Interviewer: The target is late competence development protein ComFB, from the Terrabacteria group: MVKNYMEEVVNQEIMKILKNYPQQCQCVRCINDMKAITLNDLPPKYIATDQGEVYTKVSELSIQFATDVTRALIDAINRVGEYPRHRK

The starting antibody Fv, numbered sequentially along each chain, is: VH: QVQLVQSGAEVKKPGASVKVSCKASGYNFPRYFINWVRQAPGQGLEWMGWIVPSSGKADYAQKVQGRVTMTADTSTSTAYMDLRSLRSDDTAVYYCARYGVVRGYSAIDVWGQGTTVTVSS VL: DIVMTQTPLSLSVTPGQPASISCKSSQSLVRGDGRTKLYWYLQKPGQPPQLLIYELSNRFSGVPDRFSGSGSGTDFTLKISRVEAEDVGIYYCMQDLTYRDTFGQGTKVEIK

A model of the two together, with the target as the first chain:
Amino acid sequence: MVKNYMEEVVNQEIMKILKNYPQQCQCVRCINDMKAITLNDLPPKYIATDQGEVYTKVSELSIQFATDVTRALIDAINRVGEYPRHRK
Amino acid sequence: QVQLVQSGAEVKKPGASVKVSCKASGYNFPRYFINWVRQAPGQGLEWMGWIVPSSGKADYAQKVQGRVTMTADTSTSTAYMDLRSLRSDDTAVYYCARYGVVRGYSAIDVWGQGTTVTVSS
Amino acid sequence: DIVMTQTPLSLSVTPGQPASISCKSSQSLVRGDGRTKLYWYLQKPGQPPQLLIYELSNRFSGVPDRFSGSGSGTDFTLKISRVEAEDVGIYYCMQDLTYRDTFGQGTKVEIK
Repeated sequence: MVKNYMEEVVNQEIMKILKNYPQQCQCVRCINDMKAITLNDLPPKYIATDQGEVYTKVSELSIQFATDVTRALIDAINRVGEYPRHRK
Repeated sequence: QVQLVQSGAEVKKPGASVKVSCKASGYNFPRYFINWVRQAPGQGLEWMGWIVPSSGKADYAQKVQGRVTMTADTSTSTAYMDLRSLRSDDTAVYYCARYGVVRGYSAIDVWGQGTTVTVSS
Repeated sequence: DIVMTQTPLSLSVTPGQPASISCKSSQSLVRGDGRTKLYWYLQKPGQPPQLLIYELSNRFSGVPDRFSGSGSGTDFTLKISRVEAEDVGIYYCMQDLTYRDTFGQGTKVEIK
């Protein structure tokens, strides 16, 4: 199976960052909107997920990669916070 | 109204440090990035880095990496840029600017008035 | 870093005439969702920069409709349909694709 590894990274990081945004709406729709915006703002990292070796060098990515993910997530959080797509 | 108000002009000797402040008002300071951009006399704009006030996380331009520290104090809504080991080519106007959201798009939308830093022997 | 190249670097315009400024990026500024991370700023004499155009073609609040931005993934144009005295200053294009912003060299617009 081919998978965009950035989905795993964003899923792991979004909840950590949202702890700093306690007044941000965190319903399923808002969370999914933040994830989608973030993933569209980051270059994809496709990997094969079968029994073979993971081709990506995620553990060797620079501090810059972690910084870019954080920047994209915070940008998405702020955009959703100002322009939510759901009705209460 | 969103405002960024910076500290006053500084004159420094080579080898010294300078710390420029940027006080924000009119918005939720911890939520938005603050960029720092400088402009040498008669020159264009040069990005120096950004900071996230809520987490303290920052990223710096390669040219100043190792000499700059960007911090934020959310209790006073103030961002700081500390530039060390000053050289004459650090003489510039230093701007802080907010990375905000404009009608659902991200942009640097508000700039401070600028702080002149002069480095001379 | 993405290199942003502006032409011309200086422009002298008769009041009421059009002006056009070109900006080229060293790589595409288009995100995966089709958004183009290209911005235009004006720095009037003695003032900080101010936002004119965000994400290719959107005018910031209060910017007159005589300003328009257009372009493709690497070639961008700012047009002023009729230059007025208040439009003098230095125009910068900027990219924000990589979260390490870079600016063009600037285009000085003067009235002759």

Designer: The structures and binding effects here, however plausible, are computed rather than measured.

Interviewer: Is binding up, down or flat after VH Phe33Tyr and VH Tyr105Arg?

Designer: Up, in the prediction, so this becomes the parent. VH Tyr33 still rests against target Arg71 and Ile74 and adds hydrogen bonds to Arg71 and Asp75, while VL Asp96 loses its salt bridge to Arg71. Neither residue at VH 105 makes lasting target contact, but either mutation could be responsible.

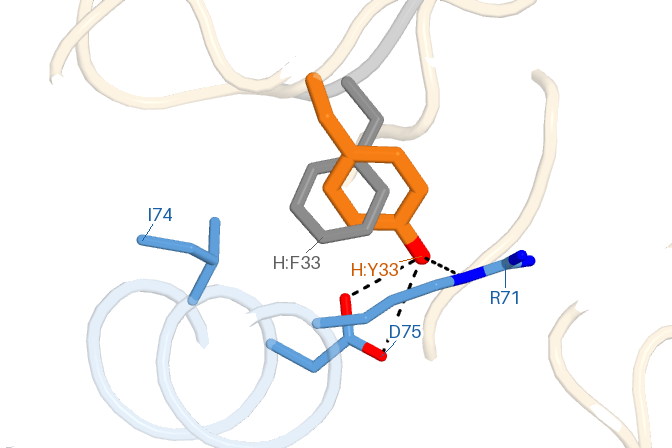
VH Phe33Tyr, with the old side chain gray, the new one orange, and target Arg71, Ile74 and Asp75 blue. Only one of the repeated predictions is pictured each time, with dashes for its possible hydrogen bonds; the text counts only contacts that most of the models share.

Interviewer: I need a binder at least as good as the parent. Does VH Ser55His with VL Asp33Arg clear that bar?

Designer: No, it is predicted to fall short. VH Ser55 only grazes target Asn20, and VL Asp33 sits near the similarly charged target Asp41. Reversing that charge looks attractive, but the variant has no reliable modelled structure to explain the loss.

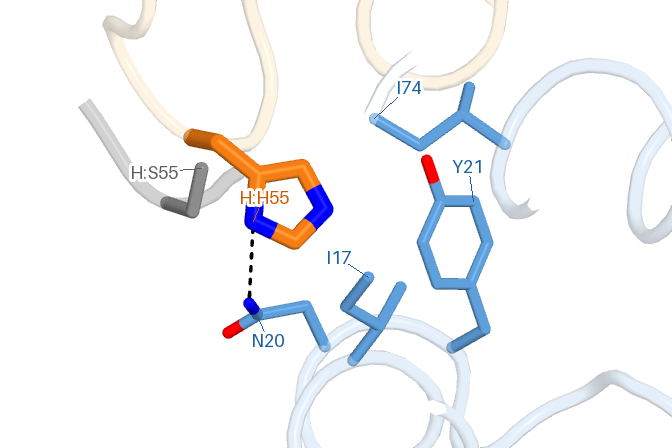
VH Ser55His beside target Ile17, Asn20, Tyr21 and Ile74.

Interviewer: Suppose VH Tyr33Asp and VH Arg103Ile were present. Would this be a poorer binder?

Designer: Yes, a far poorer one by prediction, with no dependable placement on the target. VH Arg103 only brushes target Tyr83, whereas VH Tyr33 engages target Arg71, Ile74 and Asp75. Replacing that ring with an acid near Asp75 may be the larger problem.

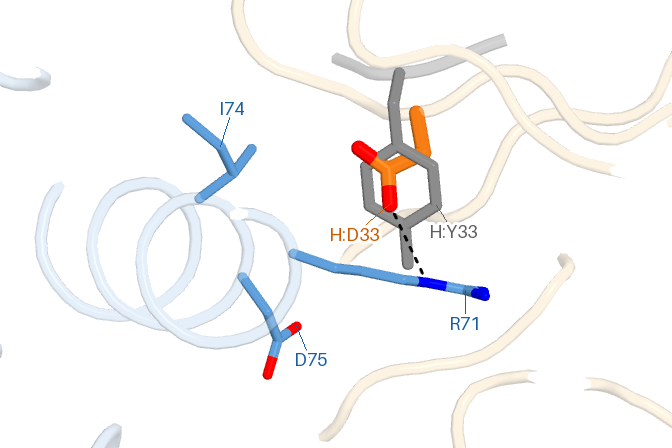
VH Tyr33Asp with target Arg71, Ile74 and Asp75.

Interviewer: Do VH Tyr33Phe and VH Ser55Val weaken binding?

Designer: No, they strengthen predicted binding, and both join VH Arg105 in the new parent. Restoring phenylalanine gives up the hydroxyl's hydrogen bonds, and target Arg71 also loses its bonds to VL Asp101 and the VL Tyr99 backbone. However, VH Val55 now lies against target Asn20 and Ile74, and that nonpolar contact may outweigh the losses.

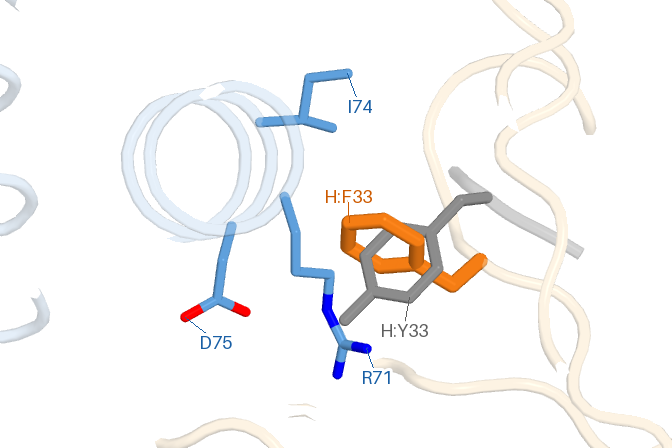
VH Tyr33Phe with target Arg71, Ile74 and Asp75.

Interviewer: Up, down or flat after VH Trp50Gln and VH Tyr99Trp?

Designer: Down, as modelled. VH Trp50 covers target Thr67 and Arg71, while glutamine hydrogen-bonds to Arg71 but leaves Thr67. VH 99 trades contact with Arg71 for a hydrogen bond to target Asp75, and VH Lys57 comes off target Thr67 and Thr70. The polar gains apparently don't repay the lost packing.

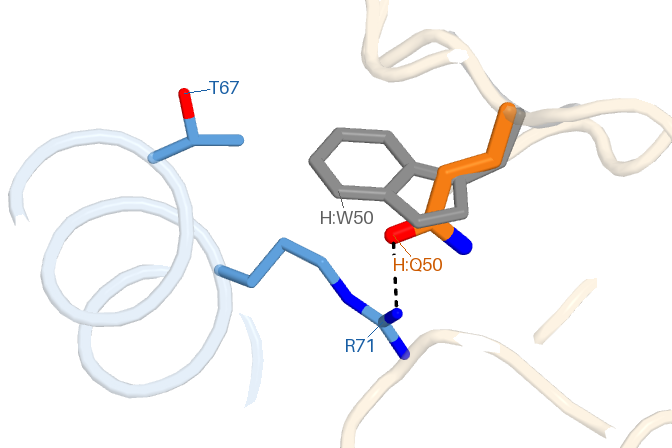
VH Trp50Gln beside target Thr67 and Arg71.

Interviewer: Is the VH Arg103Asp variant at least as good as the parent?

Designer: Yes, it is predicted to match the parent, which stays in place. Neither side chain holds a stable contact with the target, which probably explains why even a charge reversal matters so little.

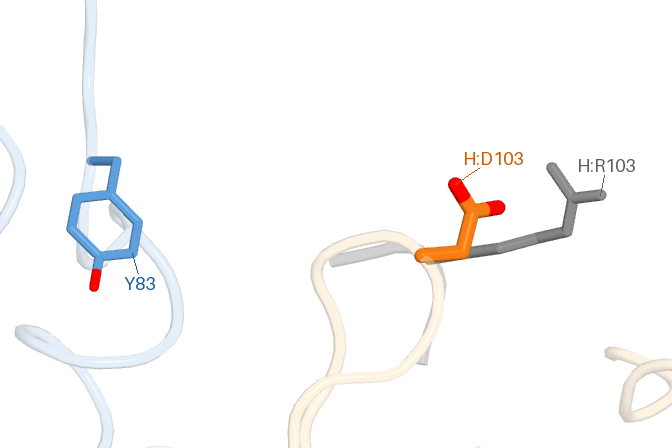
VH Arg103Asp with target Tyr83.

Interviewer: With VH Ser54Arg and VH Tyr99Pro, would the binder be poorer?

Designer: Yes, much poorer in the prediction. VH 54 exchanges its hydrogen bond to target Tyr21 for one to the Asn20 backbone. Proline loses the ring's contact with target Arg71 and may distort CDR-H3. VH Val55 also leaves target Ile74, and VH Lys57 leaves Thr67, so the damage seems widespread.

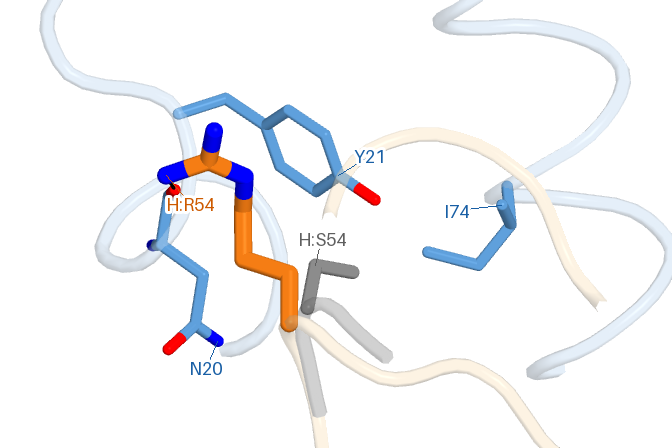
VH Ser54Arg beside target Asn20, Tyr21 and Ile74.

Interviewer: Does VH Arg31Val with VH Ser54Met weaken binding?

Designer: Yes, computed binding drops sharply. Valine keeps the backbone bond to target Asn78 but loses arginine's side-chain hydrogen bonds to Gln24 and Asn78. Methionine touches target Asn20 and Tyr21 without serine's bond to Tyr21, and VH Val55 loses Ile74. Nonpolar bulk seems a poor substitute on this patch.

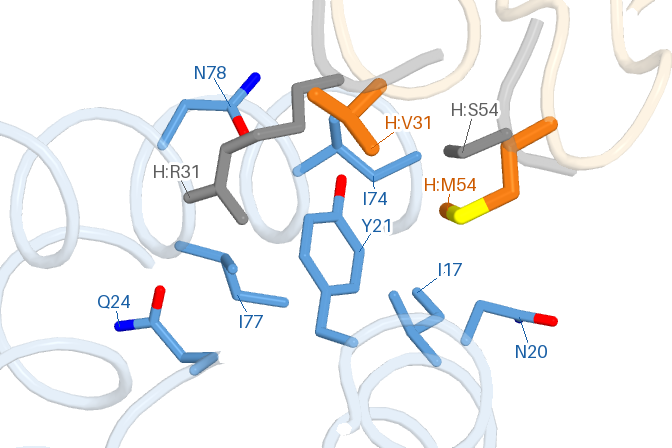
VH Arg31Val and Ser54Met with target residues including Asn20, Tyr21, Gln24 and Asn78.

Interviewer: Which way does binding go with VH Phe33Gln and VL Gly32Gln?

Designer: It is predicted to stay flat, so neither is kept. VH Gln33 hydrogen-bonds to target Arg71, which also regains its bonds to VL Tyr99 and VL Asp101. Meanwhile, target Ile74 loses contact with VH 33 and VH Val55, and VL 32 loses its backbone bond to target Asn40. These changes may cancel.

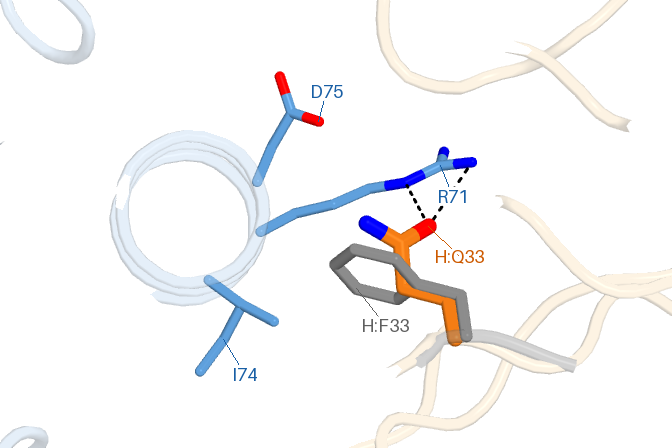
VH Phe33Gln with target Arg71, Ile74 and Asp75.

Interviewer: Does VH Trp50Gln alone at least match the parent?

Designer: No, its predicted binding falls short. Target Arg71 gains a hydrogen bond from the glutamine and a salt bridge from VH Asp59. Yet the indole's packing against target Thr67 and Arg71 disappears, and VH Lys57 again leaves Thr67 and Thr70. This single mutation suggests the broad ring is worth more than those polar bonds.

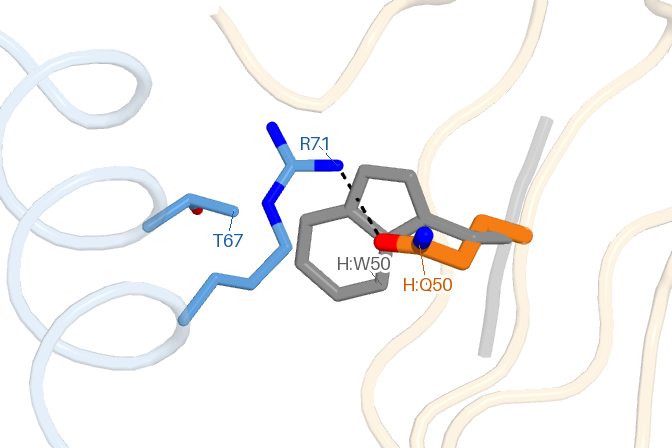
VH Trp50Gln with target Thr67 and Arg71.

Interviewer: Suppose the binder carried VH Arg103Gly and VH Ser106Val. Would it be poorer?

Designer: No, it is expected to be about as good, and the parent stands. Glycine just skims target Tyr83. Valine replaces serine's hydrogen bond to target Asp75 with packing against Asp75 and Arg79, possibly an even trade. VL Arg100 gains a bond to target Gln64, while VH Arg105 approaches the positive Arg79.

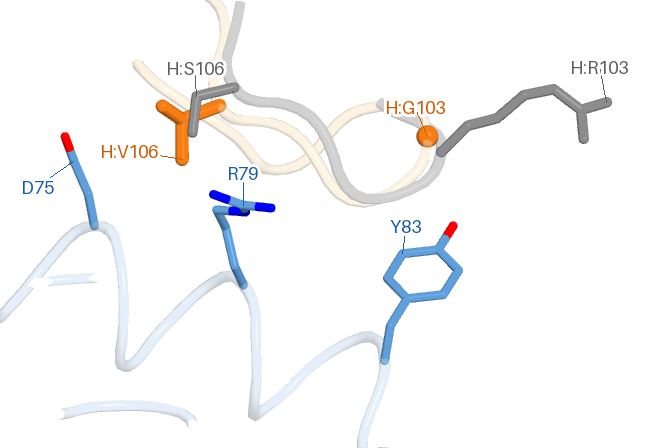
VH Ser106Val and Arg103Gly with target Asp75, Arg79 and Tyr83.

Interviewer: Do VH Arg31Glu and VH Arg103Lys weaken binding?

Designer: Yes, severely, according to the prediction, and no trustworthy bound arrangement emerges. Since VH 103 tolerates other substitutions, I suspect VH Glu31, which reverses the charge of a residue engaging target Tyr21, Gln24 and Asn78.

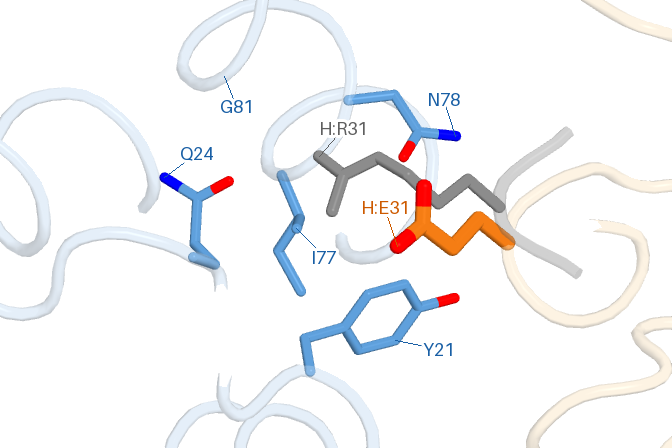
VH Arg31Glu beside target Tyr21, Gln24 and Asn78.

Interviewer: Up, down or flat with VH Tyr32Ser and VL Gly32Asp?

Designer: Far down, as computed. In the parent, VH Tyr32 leans on target Asn78, and VL Gly32 bonds backbone to backbone with target Asn40. Losing the ring or adding an acid near target Asp41 could hurt, but the variant's placement is too uncertain to say.

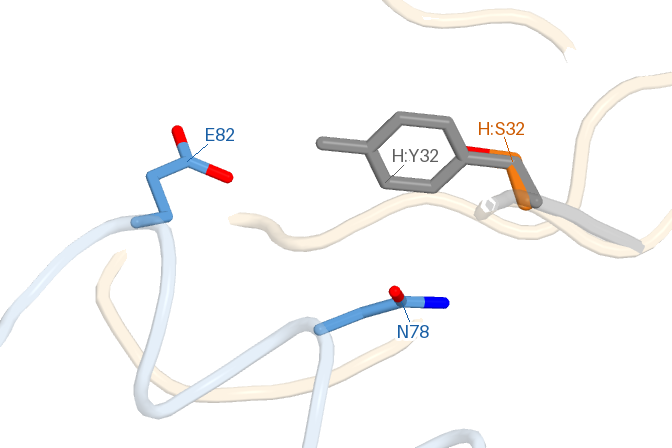
VH Tyr32Ser with target Asn78 and Glu82.

Interviewer: If the parent is the bar, does VL Gly32Ala reach it?

Designer: Yes, it draws level in the prediction, though glycine stays. Alanine loses the backbone hydrogen bond to target Asn40 and hardly meets that residue, so the bond appears dispensable.

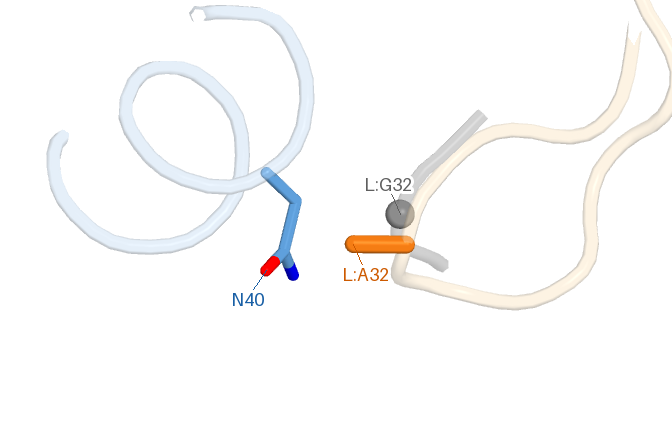
VL Gly32Ala beside target Asn40.

Interviewer: Would VH Gly104Trp and VL Tyr99Asp make a poorer binder?

Designer: Yes, a far poorer one is predicted, with no convincing bound structure. The VH Gly104 backbone bonds to target Arg79, where tryptophan may not fit. VL Tyr99 lies against target Asp68, Arg71 and Ala72, where aspartate would remove the ring and might repel Asp68. Either could be responsible.

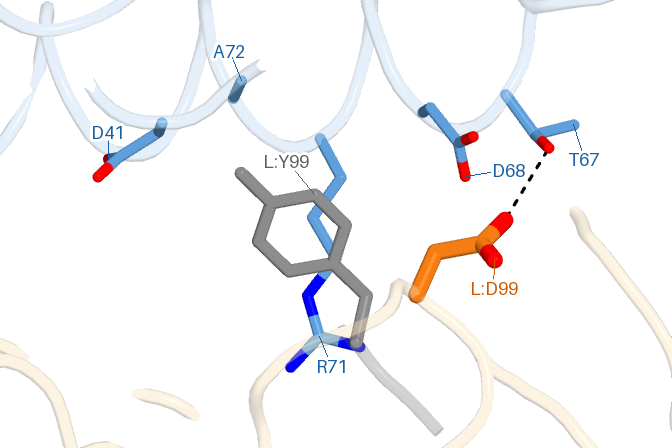
VL Tyr99Asp with target Asp41, Asp68, Arg71 and Ala72.

Interviewer: Does VH Arg31Thr weaken binding?

Designer: Yes, it is predicted to. Threonine still touches target Tyr21 and makes backbone hydrogen bonds to Tyr21 and Asn78, but the side-chain bonds to target Gln24 and Asn78 are gone. A short, neutral residue seems insufficient here.

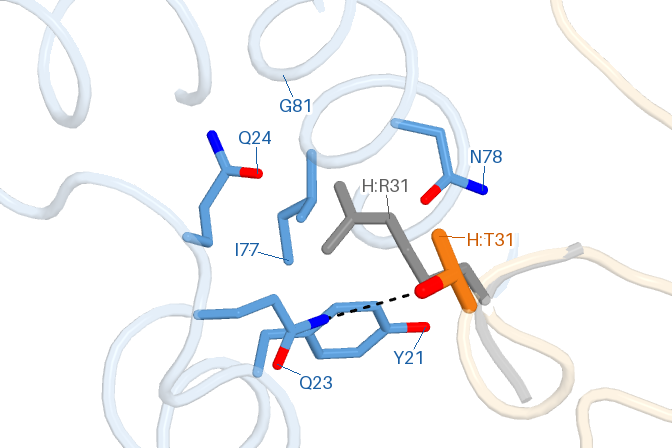
VH Arg31Thr beside target Tyr21, Gln24 and Asn78.

Interviewer: And is binding up, down or flat after VH Arg31Lys?

Designer: Flat in the model, so arginine remains. Lysine makes the same contacts as threonine, so contacts don't explain their difference. I infer that length or positive charge matters more than arginine's particular bonds to target Gln24 and Asn78.

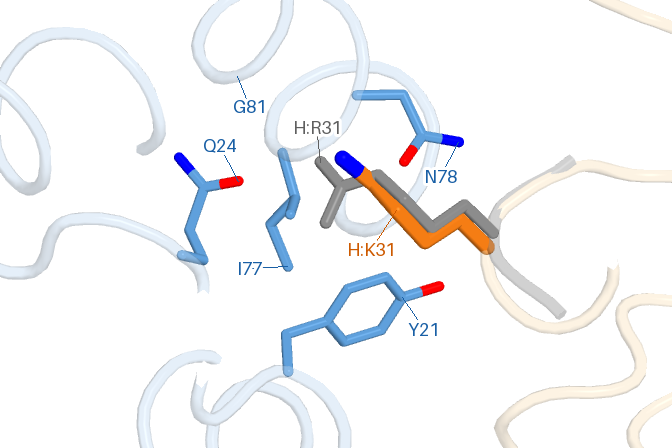
VH Arg31Lys beside target Tyr21, Gln24 and Asn78.

Interviewer: I need something no worse than the parent. Does VL Tyr99Phe qualify?

Designer: Yes, it is predicted to surpass the parent, and it is kept. The ring stays against target Asp68, Arg71 and Ala72, losing only the hydrogen bond to the Asp41 backbone. The contacts don't explain the gain, though stripping water from the hydroxyl may cost more than that bond returns.

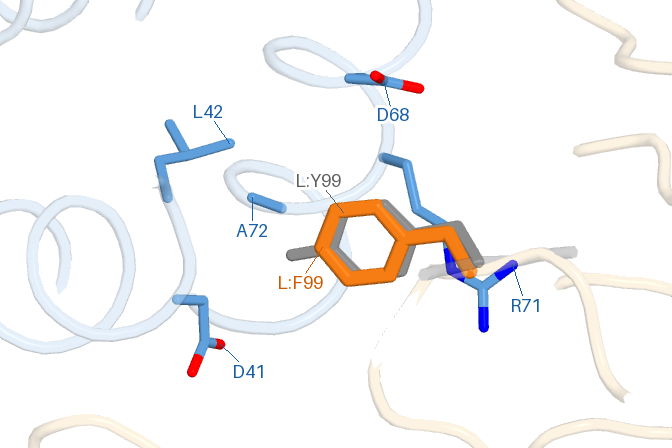
VL Tyr99Phe with target Asp41, Asp68, Arg71 and Ala72.

Interviewer: Which design is best overall?

Designer: The one carrying VH Ser55Val, VH Tyr105Arg and VL Tyr99Phe, with VH Phe33 restored. Its predicted binding is far better than the starting design's, with moderate confidence in the modelled interface. Its sequence is: VH: QVQLVQSGAEVKKPGASVKVSCKASGYNFPRYFINWVRQAPGQGLEWMGWIVPSVGKADYAQKVQGRVTMTADTSTSTAYMDLRSLRSDDTAVYYCARYGVVRGRSAIDVWGQGTTVTVSS VL: DIVMTQTPLSLSVTPGQPASISCKSSQSLVRGDGRTKLYWYLQKPGQPPQLLIYELSNRFSGVPDRFSGSGSGTDFTLKISRVEAEDVGIYYCMQDLTFRDTFGQGTKVEIK

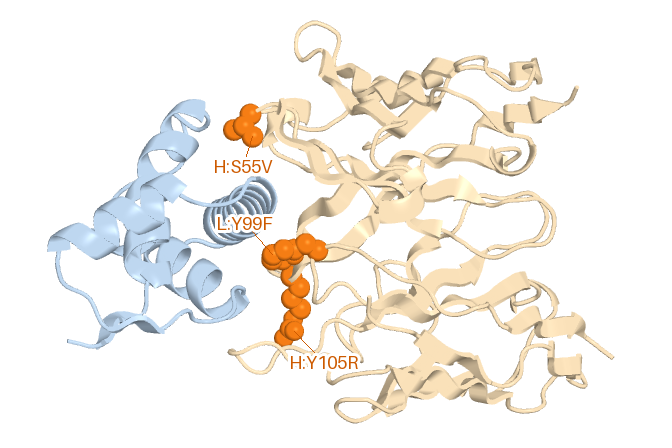
The final complex, with the target pale blue, the binder pale orange, and side chains that differ from the start as orange spheres.

Interviewer: What does this target want from a binder?

Designer: The predictions favor aromatic rings around the target helix bearing Arg71, supplied by VH Phe33, VH Trp50, VH Tyr99 and VL Phe99. Single mutations support tryptophan over glutamine at VH 50 and phenylalanine over tyrosine at VL 99, each despite forgoing a hydrogen bond. They also favor a long, positive side chain at VH 31, beside target Tyr21 and Asn78.

Paired mutations suggest, less firmly, a small nonpolar residue at VH 55 against target Ile74 and a small hydrogen-bonding one at VH 54 beside target Tyr21. VH 103 is permissive, VL 32 accepts alanine, and the contribution of VH Arg105 is unresolved. The predictions argue against short or acidic residues at VH 31 and, on paired evidence alone, against aspartate at VH 33 or VL 99, proline at VH 99, serine at VH 32 and bulk at VH 104.